The starting design is a 63-residue minibinder against an archaeal Toprim domain-containing protein.

Target: MHYQEQGAWTRFGGIPVVVEGTRDERTLRALGFTGPIEKVNRGWDRPRLIAYLHSEYCSRPTPDRSPSVILLMDWDRTGGRIQSSIRERLMAMDCPVDEDLRNVLLRTMKPEGRTVESLWLMPHLLIH

Starting design: MLTEEDRKMAEEIAEEHGLKVIEPYVEGNSLVVFADDNKEDGRPSLMFLNKKSGFYFIMTFPR

In silico complex, binder last:
Amino acid sequence: MHYQEQGAWTRFGGIPVVVEGTRDERTLRALGFTGPIEKVNRGWDRPRLIAYLHSEYCSRPTPDRSPSVILLMDWDRTGGRIQSSIRERLMAMDCPVDEDLRNVLLRTMKPEGRTVESLWLMPHLLIH
Amino acid sequence: MLTEEDRKMAEEIAEEHGLKVIEPYVEGNSLVVFADDNKEDGRPSLMFLNKKSGFYFIMTFPR
């Protein structure tokens, strides 16, 4: 009711979260995420993964440059490299990405956790 | 920058889902809302809202 007077708000359900692997996917499902989840670790090389993500989620321009995917790699060195690689490739193809979620969770988790999987174990870090 | 409009929006969506806002703030183009269900041993939730698309989702964390 109220959000209809301030504008339309829709439960997020069509924009995927891209994570590294299956453990991350399980963690997000356990935390209540119901939208699409795509995994980097699926046995594909990077160009194939990028083409797939573009074809599935970025084939139409967004009306206001809103993100087409959310990138959520782990906050360790390997995760950071994957994050940057995918961001750069998707943005070069005019596929807007969200990194705000990753930044929020990093702020909340440090110094205790560096992986998406660890979110399940640290609820006390999310309330300050 | 968190505006009064952002705060009102956070409270409206949280109320629709039975949540009480603890702390809203802005990260980039997103409104981020920490909330809980205001129950004994209530579980914290994170609402993540994209201000441009109007899409949002909620994650609920274990105790």

The binder lays a four-stranded sheet against the target. Its fourth strand makes backbone hydrogen bonds to target T10, F12 and L31, while its first helix touches target W9. The other strands face the target helix bearing D100, L101, V104 and R107. All structures and effects described here come from computation, with none measured by experiment. Substitutions always refer to the binder, and each mutant is built on the current lead, initially the starting design.

## Mutant 1

Problem: What does E12R/I22T/Y56N do? Binder E12 and I22 make no steady contact, while Y56 lies against target W9, T10 and R11 and pairs its backbone with T10 and F12.

Solution: The trio is predicted to be tolerated, and the lead stands. N56 keeps only W9, and the binder shifts. New contacts with target I70 and M122 may offset the losses.

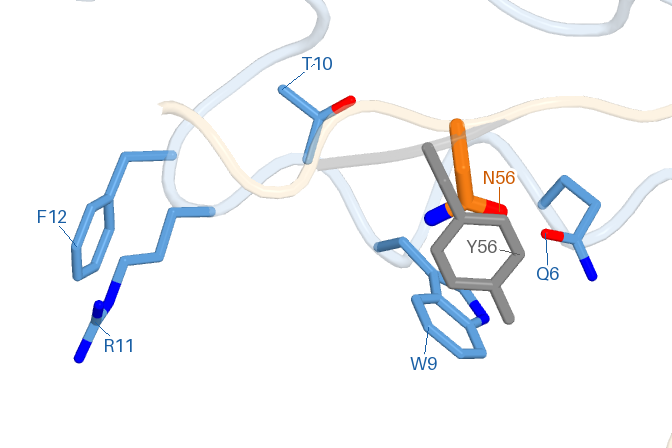
Y56N beside target W9, T10, R11 and F12, with the old side chain gray, the new one orange and target residues blue. Only one of the repeated predictions is pictured each time, with dashes for its possible hydrogen bonds; a bond that most other predictions lack is treated as absent in the text.

## Mutant 2

Problem: Binder F55 rests against target F12 and I15. How does F55E fare?

Solution: It ranks higher and becomes the current lead. E55 keeps F12 but leaves I15, while binder Y25, V32 and F34 gain target T108, L101 and M122, respectively. The benefit may come from this resettling, as the glutamate's own contacts do not explain it.

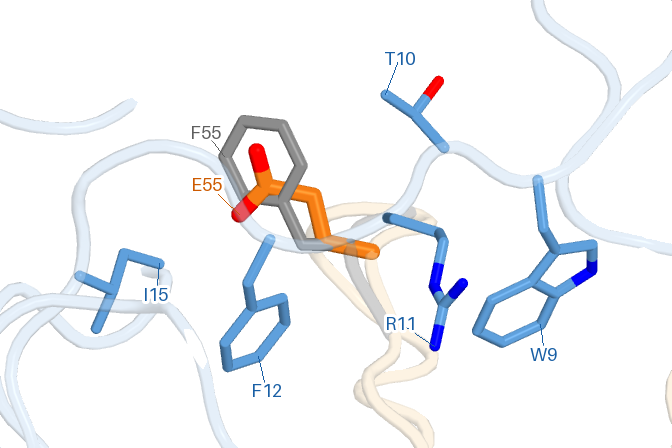
F55E with target R11, F12 and I15.

## Mutant 3

Problem: What follows from F48H, where the phenylalanine touches target F12, I70, D98 and L101?

Solution: Predicted affinity is higher, and H48 joins E55 in the lead. The histidine hydrogen-bonds to D98 and stays against L101, which binder L46 now reaches too. A compact polar ring probably suits this border between an acid and a hydrophobic patch.

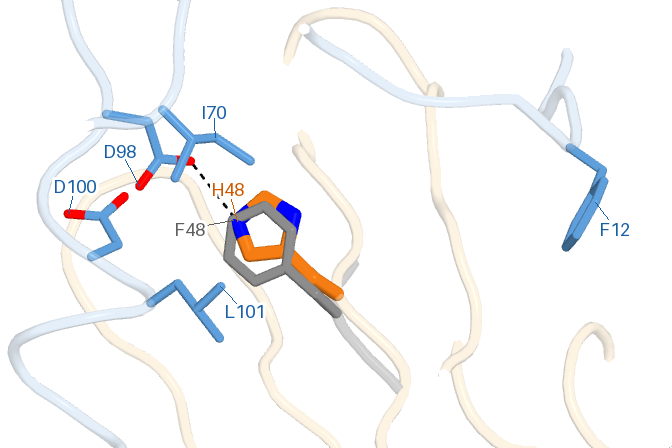
F48H among target F12, I70, D98 and L101.

## Mutant 4

Problem: Binder M59 sits against target L31 and F33. Does M59L change anything?

Solution: The ranking is essentially level, so the substitution is not kept. Leucine touches the same pair, suggesting that either aliphatic side chain serves this greasy spot.

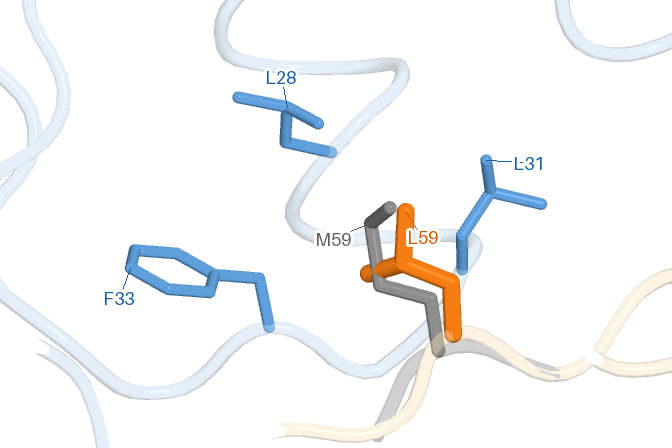
M59L near target L28, L31 and F33.

## Mutant 5

Problem: What is the effect of E27Q? The glutamate forms a salt bridge with target R107, hydrogen-bonds to N103 and touches V104, but also lies against the like-charged D100.

Solution: Predicted affinity is far lower. Q27 still touches D100 and V104 but loses both the salt bridge and the hydrogen bond. Those apparently outweigh any relief from repulsion.

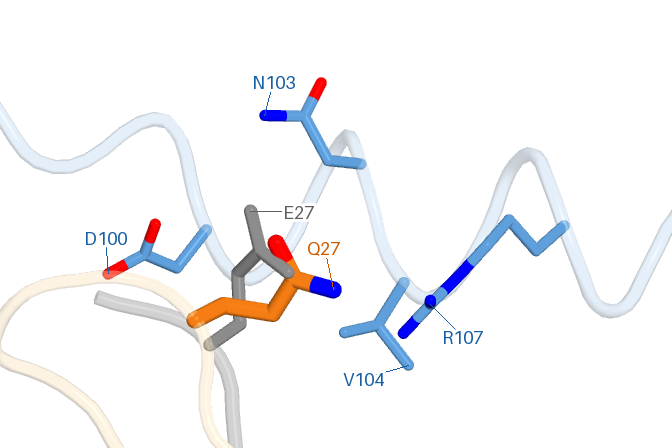
E27Q with target D100, N103, V104 and R107.

## Mutant 6

Problem: How does N29L/D41G/M59L compare? Binder N29 makes a backbone hydrogen bond to target D100, D41 has no lasting contact, and M59 touches target L31 and F33.

Solution: The combination is predicted to be advantageous, and all three substitutions enter the lead. L29 keeps the backbone bond and adds a nonpolar contact with target P67, G41 touches nothing steadily, and L59 keeps its neighbours. Since M59L alone made little difference, the loop changes are the likelier source, though neither is isolated.

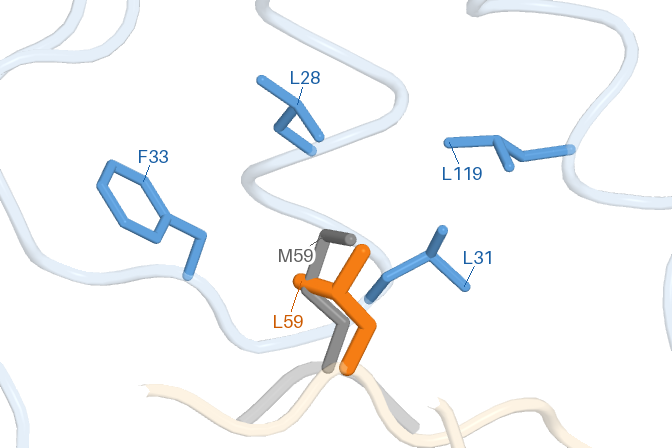
M59L with target L28, L31, F33 and L119.

## Mutant 7

Problem: Binder N50 only grazes target W9, P67 and D98. What happens with N50T?

Solution: This mutant ranks much lower. T50 still brushes W9 and P67, while binder F34 loses target I127 and binder F57 loses target L101. Such faint local contacts explain little, though a branched side chain may disturb the end of the strand.

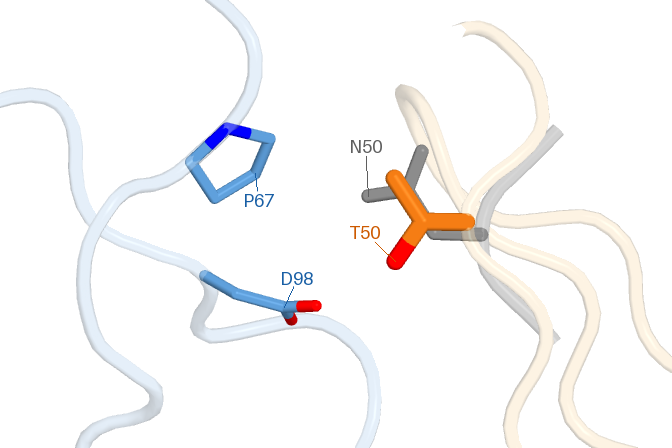
N50T near target P67 and D98.

## Mutant 8

Problem: What about N38Q/E40F/L46I? Binder N38 and E40 have no steady partner, and L46 leans on target L101.

Solution: Predicted affinity is lower. Q38 and F40 find no partner either, and I46 only skims target L101 and L105. Looser packing there is a plausible cause, but the loop substitutions could contribute.

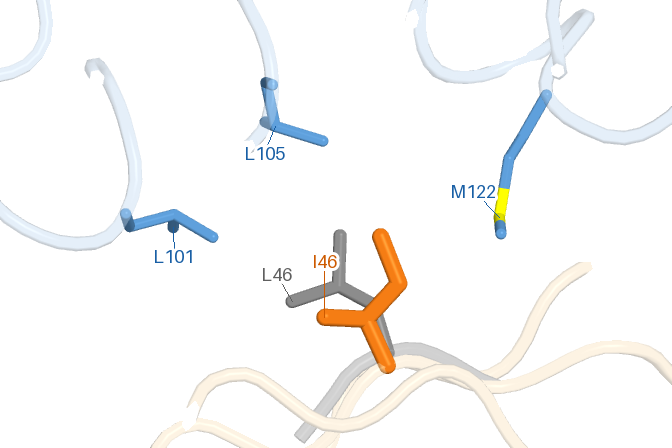
L46I with target L101, L105 and M122.

## Mutant 9

Problem: Binder Y25 spans target V104 and T108. How does Y25V do?

Solution: It is predicted to be strongly damaging. Valine reaches only V104, and binder E27 loses its hydrogen bond to target N103. The large ring probably covers more of this helix and helps seat its neighbours.

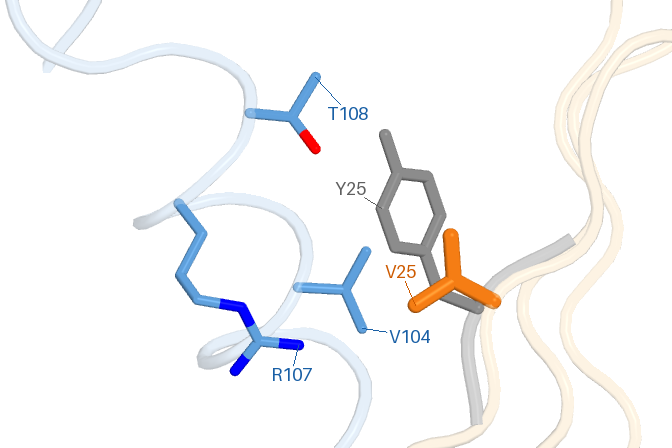
Y25V beside target V104, R107 and T108.

## Mutant 10

Problem: What does G28Y bring to a loop glycine in faint contact with target D100?

Solution: The design ranks far below the lead. Y28 makes a backbone hydrogen bond to D100, but adjacent E27 loses hold of target N103. The turn may need a backbone shape that glycine adopts most easily.

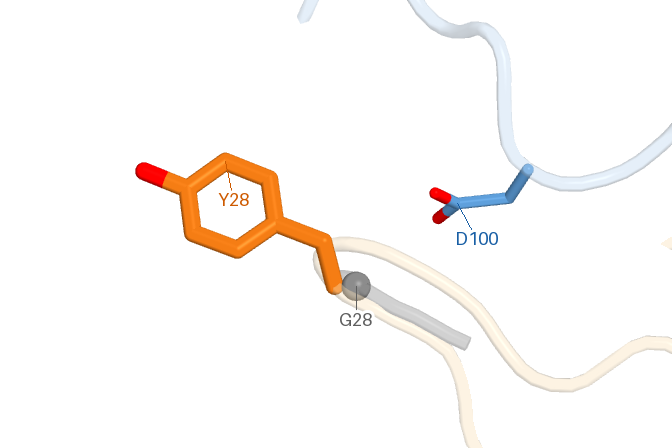
G28Y next to target D100.

## Mutant 11

Problem: Binder H48 hydrogen-bonds to target D98 and touches L101. What comes of H48R?

Solution: Predicted affinity is much lower. Arginine forms a salt bridge with D98 but leaves L101, and the binder moves, losing its L29 contact with target P67. The long side chain seems to reach the acid at the expense of the surrounding fit.

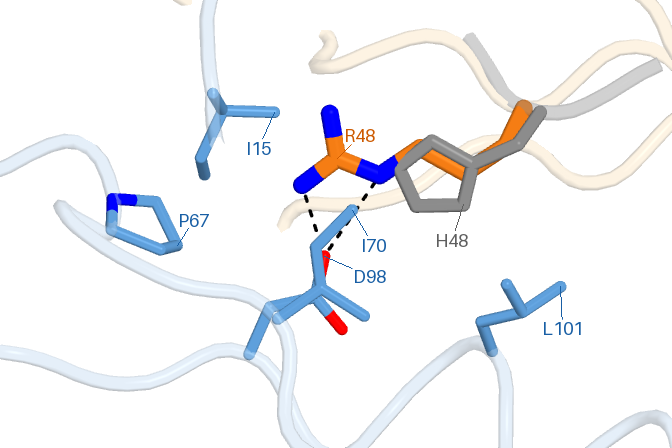
H48R among target P67, I70, D98 and L101.

## Mutant 12

Problem: Where does N50T/S53T/G54K rank? Binder N50 lightly touches target W9, P67 and D98, S53 brushes target S66, and G54 pairs its backbone with target T10.

Solution: It ranks lower. K54 keeps the backbone bond and adds target W9, both threonines make only slight contact, and binder H48 loses target L101. N50T was damaging alone and may account for the drop.

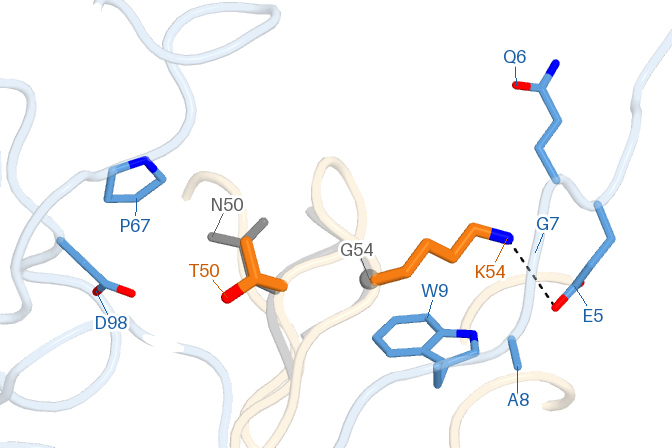
G54K and N50T with target A8, W9, P67 and D98.

## Mutant 13

Problem: Binder A35, in the second strand, just reaches target I127. What does A35V do?

Solution: The substitution is predicted to be severely damaging. V35 has no steady target contact, and binder H17, E55 and F61 each lose one. The effect looks indirect, perhaps from crowding within the binder.

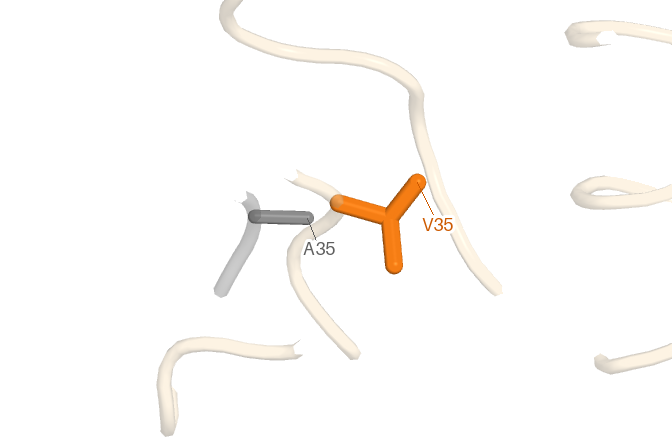
A35V, with no target residue close enough to draw.

## Mutant 14

Problem: How does A35D fare at the same alanine, with its glancing contact to target I127?

Solution: Predicted affinity is far lower. D35 makes no steady contact, the binder shifts, and its V32 leaves target L101. With both valine and aspartate costly, the fold probably needs a small side chain here.

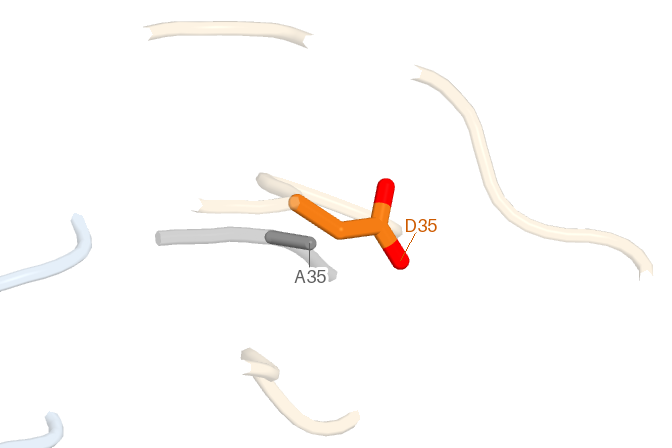
A35D, with no target residue within drawing range.

## Mutant 15

Problem: What happens when H48M replaces the histidine that bridges target D98 and L101?

Solution: The mutant ranks much lower. Methionine touches target D100 and L101 but loses the D98 hydrogen bond, and binder Y25 lifts off target V104 and T108. Of the four residues tried here, only histidine combines a polar bond to D98 with L101 contact, which likely explains its advantage.

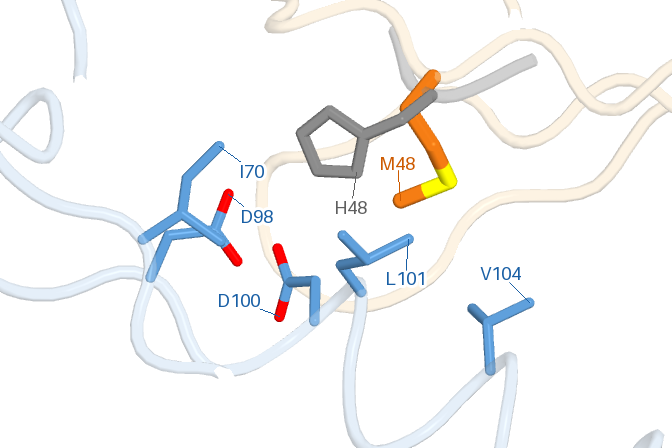
H48M with target D98, D100, L101 and V104.

## Mutant 16

Problem: Binder K51 sits in a loop, grazing target W9. What is the result of K51L?

Solution: It is predicted to be damaging. Leucine finds no steady partner, and contacts with target I127 and L101 lapse elsewhere. The cause is unclear, though an unpartnered hydrophobic group may suit this loop poorly.

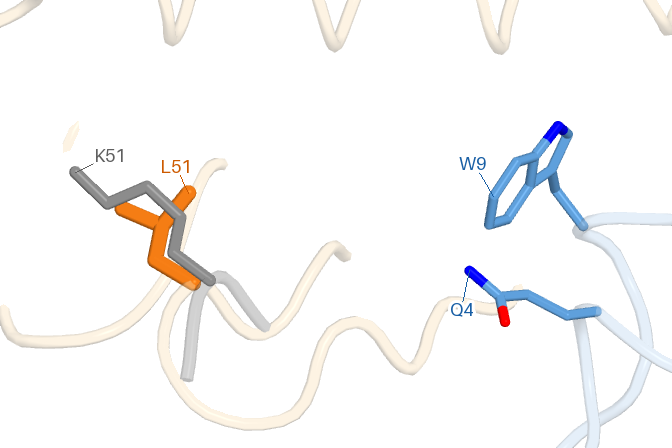
K51L near target Q4 and W9.

## Mutant 17

Problem: What does F34W/L49S/L59F do? Binder F34 touches target T108, M122, L126 and I127, L49 touches target W9, and L59 touches target L31 and F33.

Solution: It ranks far lower. F59 adds target L28 and L101, but W34 loses M122 and I127, and S49 lets go of W9. The larger rings may pry the surfaces apart, although no single substitution can be blamed.

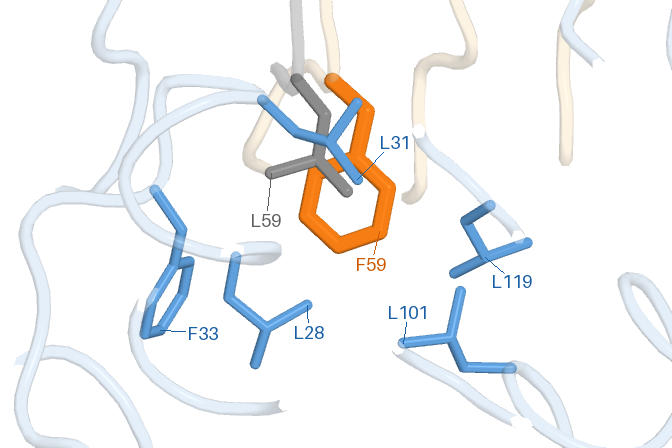
L59F among target L28, L31, F33 and L101.

## What the target wants

The best design is mutant 6, which carries N29L/D41G/F48H/F55E/M59L and has far higher predicted affinity than the start.

Final design: MLTEEDRKMAEEIAEEHGLKVIEPYVEGLSLVVFADDNKEGGRPSLMHLNKKSGEYFILTFPR

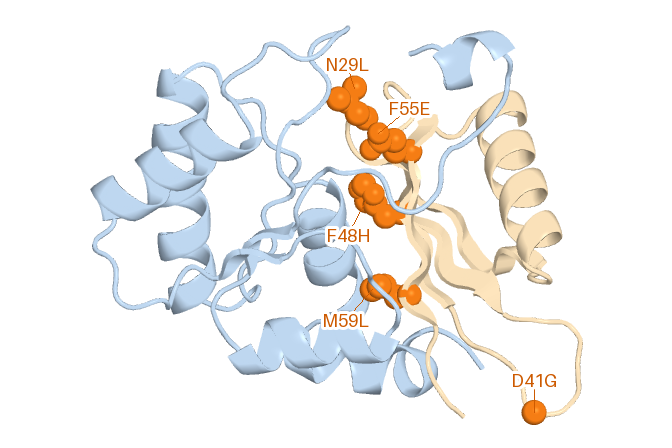
The final complex, with the target pale blue, the binder pale orange and the side chains that differ from the start as orange spheres.

The predictions favor a binder that meets the target's central helix with mixed chemistry: glutamate at 27 for target R107 and N103, a large ring at 25 over target V104 and T108, and histidine at 48 between target D98 and L101. Around these, binder V32, F34, L46, F57 and F61 cover the hydrophobic surface, and L29 reaches target P67. Methionine and leucine serve about equally at 59, while glutamate is preferred to phenylalanine at 55. The fourth strand pairs with the target backbone, although one mutant lost the bonds at 56 without a net penalty.

The predictions argue against neutralizing binder E27, shrinking Y25, or putting a long flexible side chain at 48. They also favor keeping G28, A35, N50 and K51, which hardly touch the target but may hold the binder in the shape that fits it.